Editing a nanobody against a Daphnia AP-4 sigma-1-like protein

The target was the AP-4 complex subunit sigma-1/sw-like protein from Daphnia.

Target sequence: MFRFCAISNLNGEVKFSHYFESVLCAVTNLEREVVQECLNTGDKQGVIKRSDCLAVFKREGILCVVIGAVPSANVNIASDLLHCFAFILTNHLKNKTEMQTVHNKEVIHNILTQMVRGSVLETRISHIPALHDFQMQGGSEY

Starting nanobody, numbered sequentially along the chain: QVQLVESGGGLVQAGGSLRLSCAASGSIAGALLTGWYRQAPGKQRELVAAIMRPGIIIYADSVKGRFTLSRDNAKNTVYLQMNSLKPEDTAVYYCNVYTGTAYWGQGTQVTVSS

Structure prediction before any mutation:
């Protein structure tokens, strides 16, 4: 189950937050801690495993995109969501700055809502092998 | 390197149907995203439909229920079946495959007349 998506600057200041479930103040603190941990790695992308969260992150220029999930989440599914979202953000929305992130926030929320409704179904089908171990046949719909 | 060849665009009356095709020159089996974007004059480019691996399909709200995205892996081809077309569907439609590297088609014009 996915919990949040955050977009921060490279100083760790969160400029956009999306919560996939109704959550309280405690998730806001988790979000800030996770963003800081992601940036402290110095890596362009990676995975943070915590007792309370599985997080994946990717730096897109001057922005850091973070997706947080429950600790038991499938890391490959989370990484796919992150990379798909980062691609849509930069290519569909042309979103490269903090100001564009604020301007685009309603559209970004809509995109994330659609992506995660489908991803919740895929999380429940956790026995499906990774894509490189699996040839897809024809299209599928939900 | 993958080349994408689009076909199926054209002029159609409102309420009509079109089927867009996007043939890839190489395997697209490992793609993170495969799908279609569109851009109408004076508007931002928008996602129309995409397949995320491992098989999640995303549709824009404006096309949900009318458009169907599918893929034929044997032919390395992605299809967009567009039914119940409206004048507001008029746009240039772009095929996209994302593997970590983005591949784009040249775009095909779809024009829906009233």
């Amino acid at each position: 189950m996915f919990r949040f998506c955050a977009i921060s600057n490279l100083n760790g200041e969160v400029k956009f937050s999306h919560y996939f479930e109704s959550v309280l103040c405690a998730v806001t603190n988790l979000e800030r801690e996770v963003v800081q941990e992601c940036l402290n790695t110095g890596d362009k992308q990676g995975v943070i495993k915590r007792s309370d969260c599985l997080a994946v992150f990717k730096r897109e220029g001057i922005l850091c995109v973070v997706i947080g999930a429950v600790p038991s989440a499938n890391v490959n599914i989370a990484s796919d969501l992150l990379h798909c979202f980062a691609f849509i953000l930069t290519n569909h929305l042309k979103n490269k700055t903090e100001m564009q992130t604020v301007h685009n926030k309603e559209v970004i929320h809509n995109i994330l809502t659609q992506m995660v409704r489908g991803s919740v179904l895929e999380t429940r089908i956790s026995h499906i092998p990774a894509l490189h171990d699996f040839q897809m046949q024809g299209g599928s719909e939900y | 390197q993958v080349q994408l060849v689009e076909s199926g665009g054209g002029l159609v009356q409102a309420g009509g149907s079109l089927r867009l095709s996007c043939a890839a020159s190489g395997s697209i089996a490992g793609a993170l995203l495969t799908g279609w974007y569109r851009q109408a004059p004076g508007k931002q480019r928008e996602l129309v439909a995409a397949i995320m691996r491992p098989g999640i399909i995303i549709y824009a709200d404006s096309v949900k229920g009318r458009f169907t995205l599918s893929r034929d892996n044997a032919k390395n081809t992605v299809y967009l079946q567009m039914n119940s077309l409206k004048p507001e569907d008029t746009a240039v439609y772009y095929c996209n495959v994302y593997t970590g590297t983005a591949y784009w088609g040249q775009g095909t014009q779809v024009t829906v007349s009233s």

All structures and binding effects here are model predictions, and experiments might show something different.

The Y59S mutant looked like neither a better nor a worse predicted binder than the parent sequence. The binder's Tyr59, in CDR2, hydrogen bonded to target Gln114 through its backbone, which serine could do equally well. The binder shifted, its Leu47 meeting target His92 and its Asp61 losing a hydrogen bond to target Asn110.

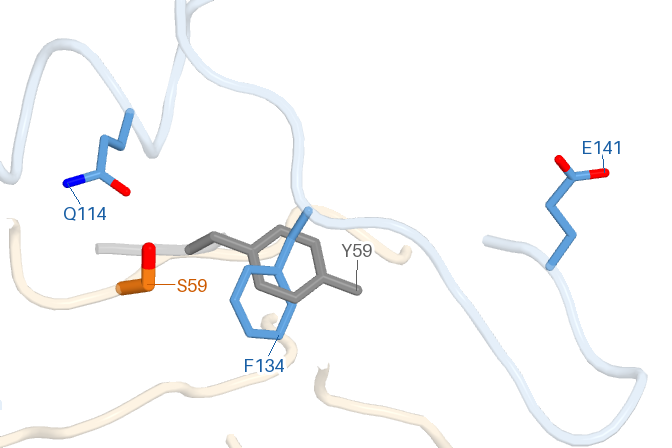
Y59S near target Gln114, Phe134 and Glu141, with the old side chain gray, the new one orange and target residues blue. Here and below, any dashes link polar atoms that lie close in one sampled model; the description keeps to bonds found in a majority of the models.

With Y59N in the binder, predicted affinity held. Asparagine also kept the backbone bond to target Gln114, suggesting that the side chain mattered little here.

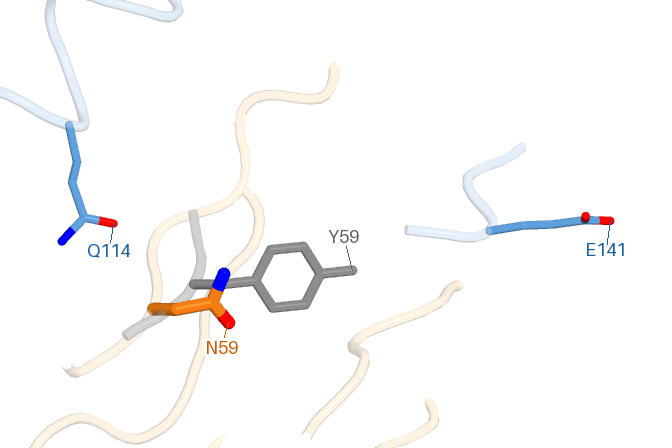
Y59N with target Gln114 and Glu141.

In the Y98V mutant, modelled recognition of the target was intact. Tyr98 in CDR3 had rested against target Phe87, and the smaller valine still reached it, so a nonpolar contact apparently sufficed without ring stacking.

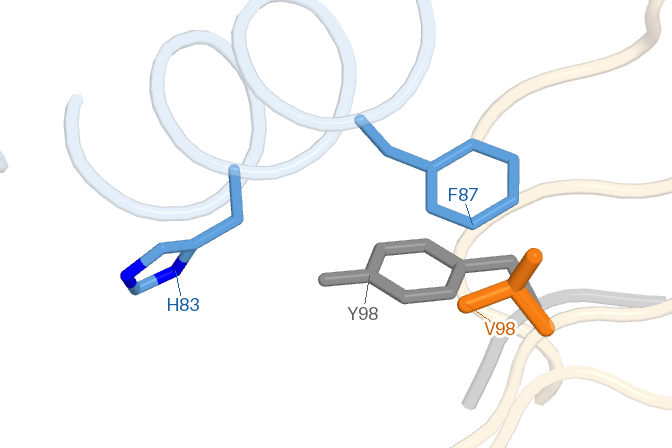
Y98V beside target His83 and Phe87.

Carrying I58L, the nanobody was predicted to bind as before. Both isomers packed against target Gln114 and Met115, so this CDR2 position seemed indifferent to where the hydrophobic side chain branched.

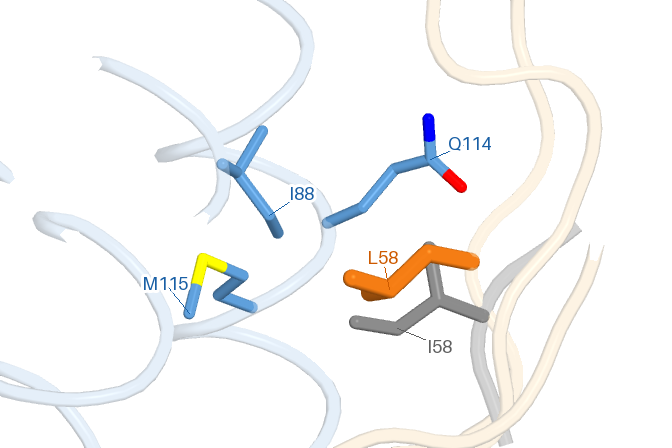
I58L with target Ile88, Gln114 and Met115.

The A102S form performed on a par with the parent sequence in the predictions. Serine lay against target Phe87 as the CDR3 alanine had, and its hydroxyl found no hydrogen bond partner on the target.

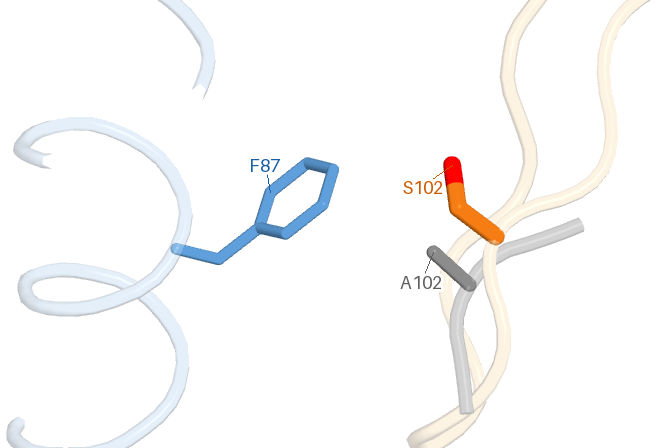
A102S next to target Phe87.

The mutant with L33T and I56S also looked level with the parent sequence in predicted binding. In CDR1, Leu33 had touched target Cys84, Phe87 and Ile88, whereas threonine reached only Cys84. In CDR2, Ile56 had covered target Gly118 and Ser119, while serine kept Gly118 and hydrogen bonded to the backbone of Met115. The binder's Leu47 moved onto target Ile88 and His92, so gains may have offset losses.

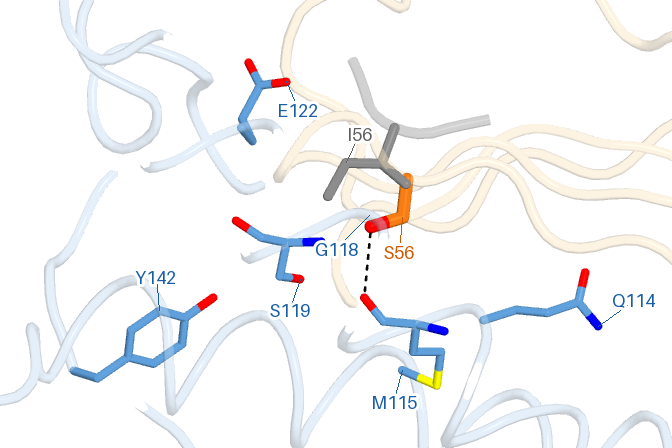
I56S among target Gln114, Met115, Gly118 and Ser119.

When G55P went in, computed affinity stayed put. Gly55 in CDR2 had no lasting target contact, and proline only grazed target Tyr142. The loop apparently tolerated the stiffer residue, but the starting nanobody remained the parent sequence.

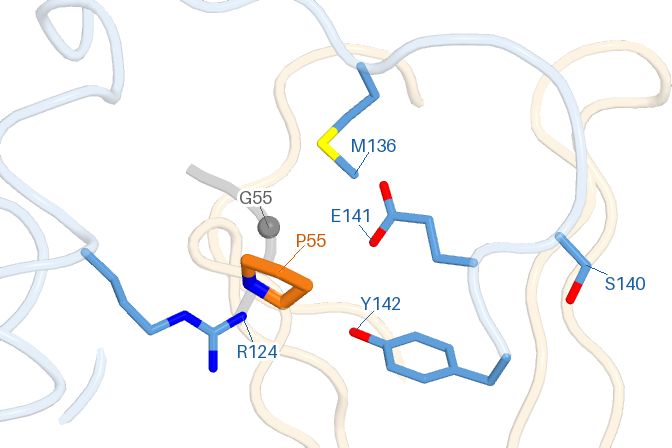
G55P near target Glu141 and Tyr142.

With I56V and G100R together, predicted recognition was better. Gly100 in CDR3 had offered the target no steady contact, but arginine formed a salt bridge with target Asp80, hydrogen bonded to Ser79 and packed against His83. A long, positive side chain suited that acidic, polar stretch of helix. Meanwhile, binder position 56 left target Gly118 and Ser119 for Met115, a natural partner for valine. Neither edit was tested alone, so the credit could not be divided. Both were carried forward in the new parent sequence.

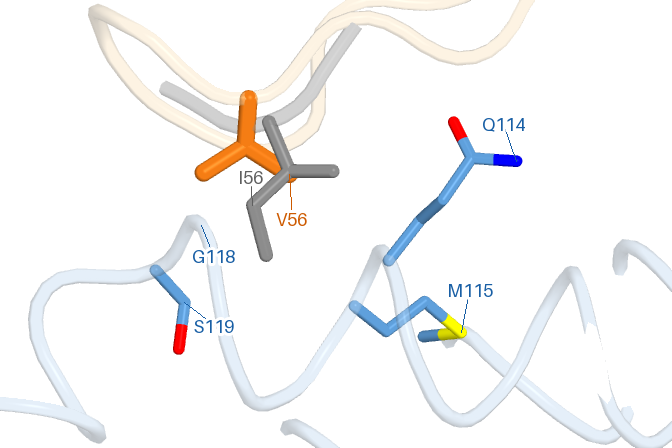
I56V with target Met115, Gly118 and Ser119, the old binder overlaid on the new pose.

Given G30S, the nanobody was expected to bind as readily as before. Neither residue at this CDR1 position made steady contact with the target, which fit the unchanged outcome.

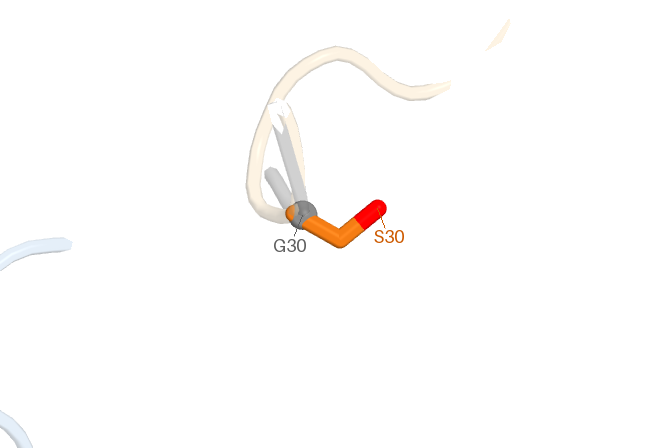
G30S, the old binder overlaid on the new pose, with no target residue close enough to draw.

The form with L33Y and Y98W performed far worse than the parent sequence in the predictions. The binder's Leu33 had packed against target Cys84, Phe87 and Ile88, and its Tyr98 against His83 and Phe87. The mutant could not be placed reliably, so its contacts were unknown. Enlarging both side chains around Phe87 may have crowded the helix, though either edit could have been responsible.

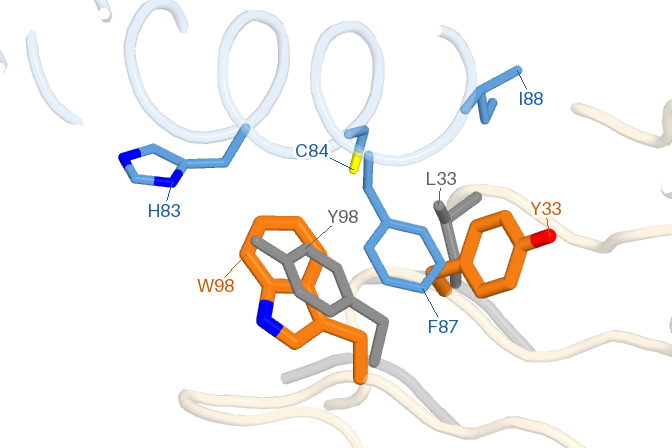
L33Y and Y98W laid onto the earlier pose, near target His83, Cys84, Phe87 and Ile88.

The P54T mutant looked like a better predicted binder and became the parent sequence. Pro54 in CDR2 had touched target Glu122 in the starting design, but by now it had no steady contact, and neither did threonine. The binder shifted, perhaps because removing proline relaxed the loop, but the contacts did not explain the gain.

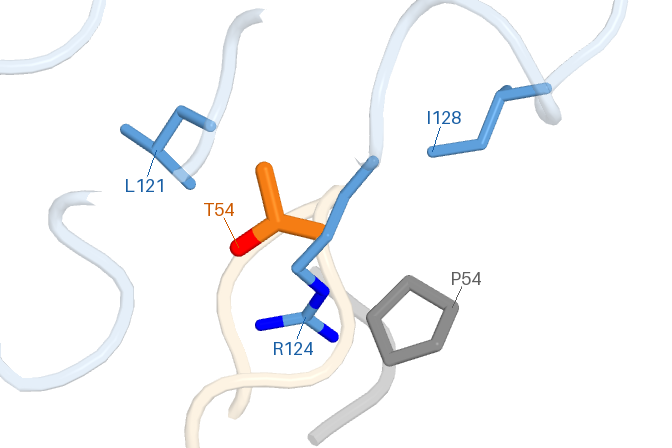
P54T near target Leu121, Arg124 and Ile128, the old binder overlaid on the new pose.

When L32T and M52G went in together, predicted affinity fell sharply. Leu32 in CDR1 had leaned on target Asp80, and Met52 in CDR2 on target Met115. No trustworthy pose emerged for the mutant. Shortening one side chain and removing the other plausibly cost too much packing, although their separate effects were unknown.

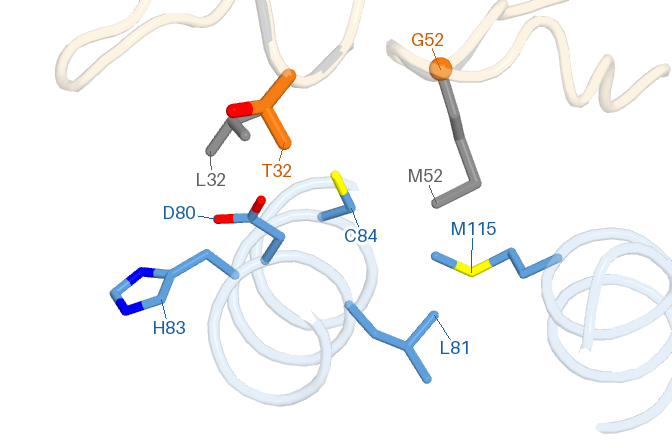
L32T and M52G laid onto the earlier pose, near target Asp80, Cys84 and Met115.

In the L32Y mutant, modelled recognition was poorer. Tyrosine left target Asp80, where leucine had sat, and lay against His83 and Cys84. The binder's Arg100 lost its bonds to target Ser79 and Asp80, and its Gln44 lost contact with target Lys94. The bulky ring seemed to find new packing at the expense of the surrounding fit.

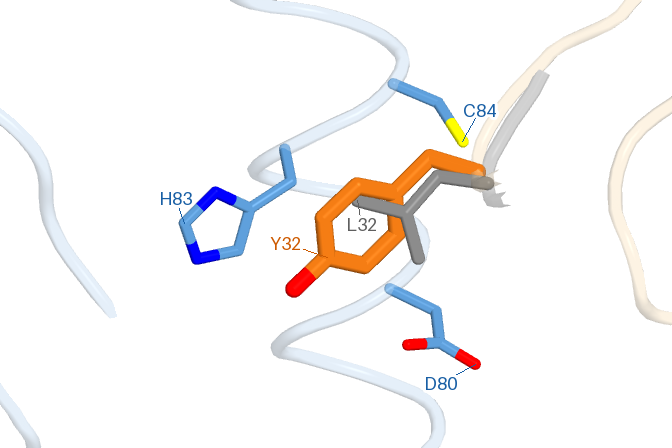
L32Y with target Asp80, His83 and Cys84, the old binder overlaid on the new pose.

With M52Q, the nanobody was predicted to bind as before. Glutamine, similar in length to methionine, kept the packing on target Met115 and added a hydrogen bond to its backbone. The binder's Val56 lost touch with that same residue, possibly cancelling any benefit.

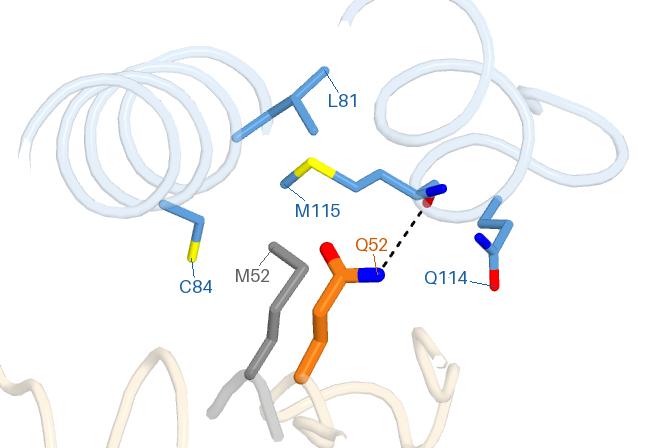
M52Q with target Leu81, Cys84, Gln114 and Met115.

The L32I form outperformed the parent sequence in the predictions and replaced it. Isoleucine kept leucine's contact with target Asp80 and also reached Cys84. Unlike tyrosine, it added no bulk and left the Arg100 bonds intact, so its different branching probably fit the helix better. In the framework, the binder's Trp104 gained contact with target Asn91 while its Tyr37 left target His92.

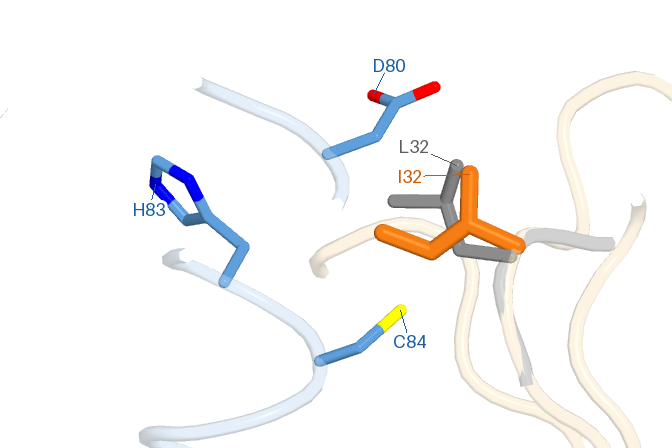
L32I with target Asp80, His83 and Cys84, the old binder overlaid on the new pose.

The mutant with I28F and L33F looked like a far worse predicted binder. CDR1 position 28 had no steady target contact before or after. At position 33, phenylalanine kept target Cys84 but traded Ile88 for Phe87, and the binder's Arg100 lost its salt bridge to target Asp80. This was the second large drop involving a ring at 33, which suggested crowding, though each came with another edit.

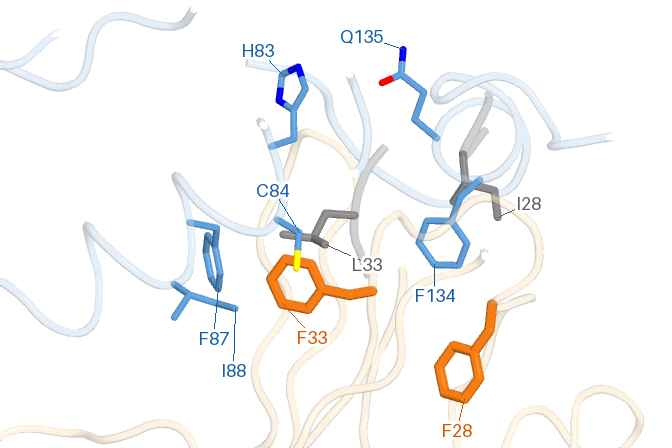
I28F and L33F near target His83, Cys84, Phe87 and Ile88.

When L33S went in, predicted affinity held. Serine only brushed target Cys84 and gave up Ile88, but the binder's Leu47 took over that contact and its Met52 reached target Leu81, perhaps compensating. The Arg100 salt bridge disappeared here too, so losing it was probably not enough to explain the earlier drops. The edit was not kept.

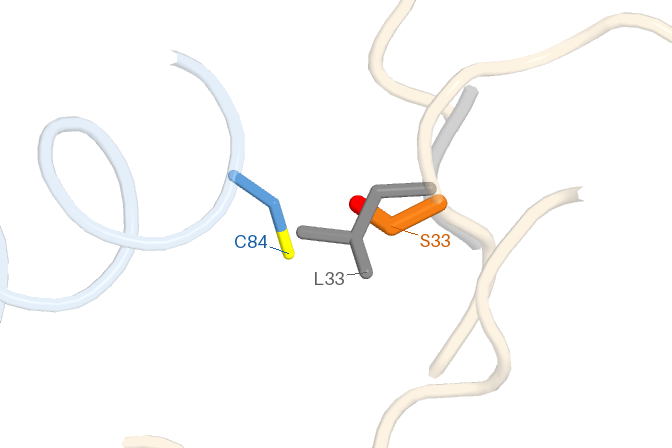
L33S beside target Cys84, the old binder overlaid on the new pose.

The best design overall carried L32I, P54T, I56V and G100R. It was predicted to bind far better than the starting nanobody, with a confidently modelled interface.

Final sequence: QVQLVESGGGLVQAGGSLRLSCAASGSIAGAILTGWYRQAPGKQRELVAAIMRTGVIIYADSVKGRFTLSRDNAKNTVYLQMNSLKPEDTAVYYCNVYTRTAYWGQGTQVTVSS

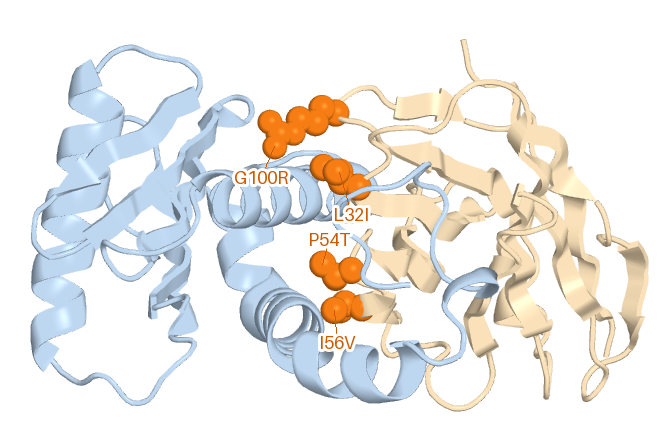
The final complex, with the target pale blue, the binder pale orange and side chains that differ from the start as orange spheres.

The predictions favored a binder that covered the target helix from Ser79 to His92 with well-sized side chains. Target Cys84 and Ile88 took aliphatic packing from binder Ile32 and Leu33, while target Phe87 was surrounded by binder Tyr37, Asn96, Tyr98, Ala102 and Trp104. At the acidic end, target Asp80 paired with binder Arg53 and Arg100. At the other end, framework Gln44, Arg45 and Leu47 hydrogen bonded to target Lys94, Asn91 and His92, respectively.

A second patch, around target Ile111, Gln114 and Met115, suited hydrophobic residues at binder positions 56 and 58, methionine or glutamine at 52, and a backbone hydrogen bond from 59 that survived both substitutions. Threonine was favored over proline at 54 for unclear reasons.

The predictions argued against tyrosine at 32 and, less certainly because the edits came in pairs, against aromatic rings at 33, tryptophan at 98 and shrinking 32 and 52 together. Around target Cys84 and Phe87, they generally tolerated a smaller side chain more readily than a larger one.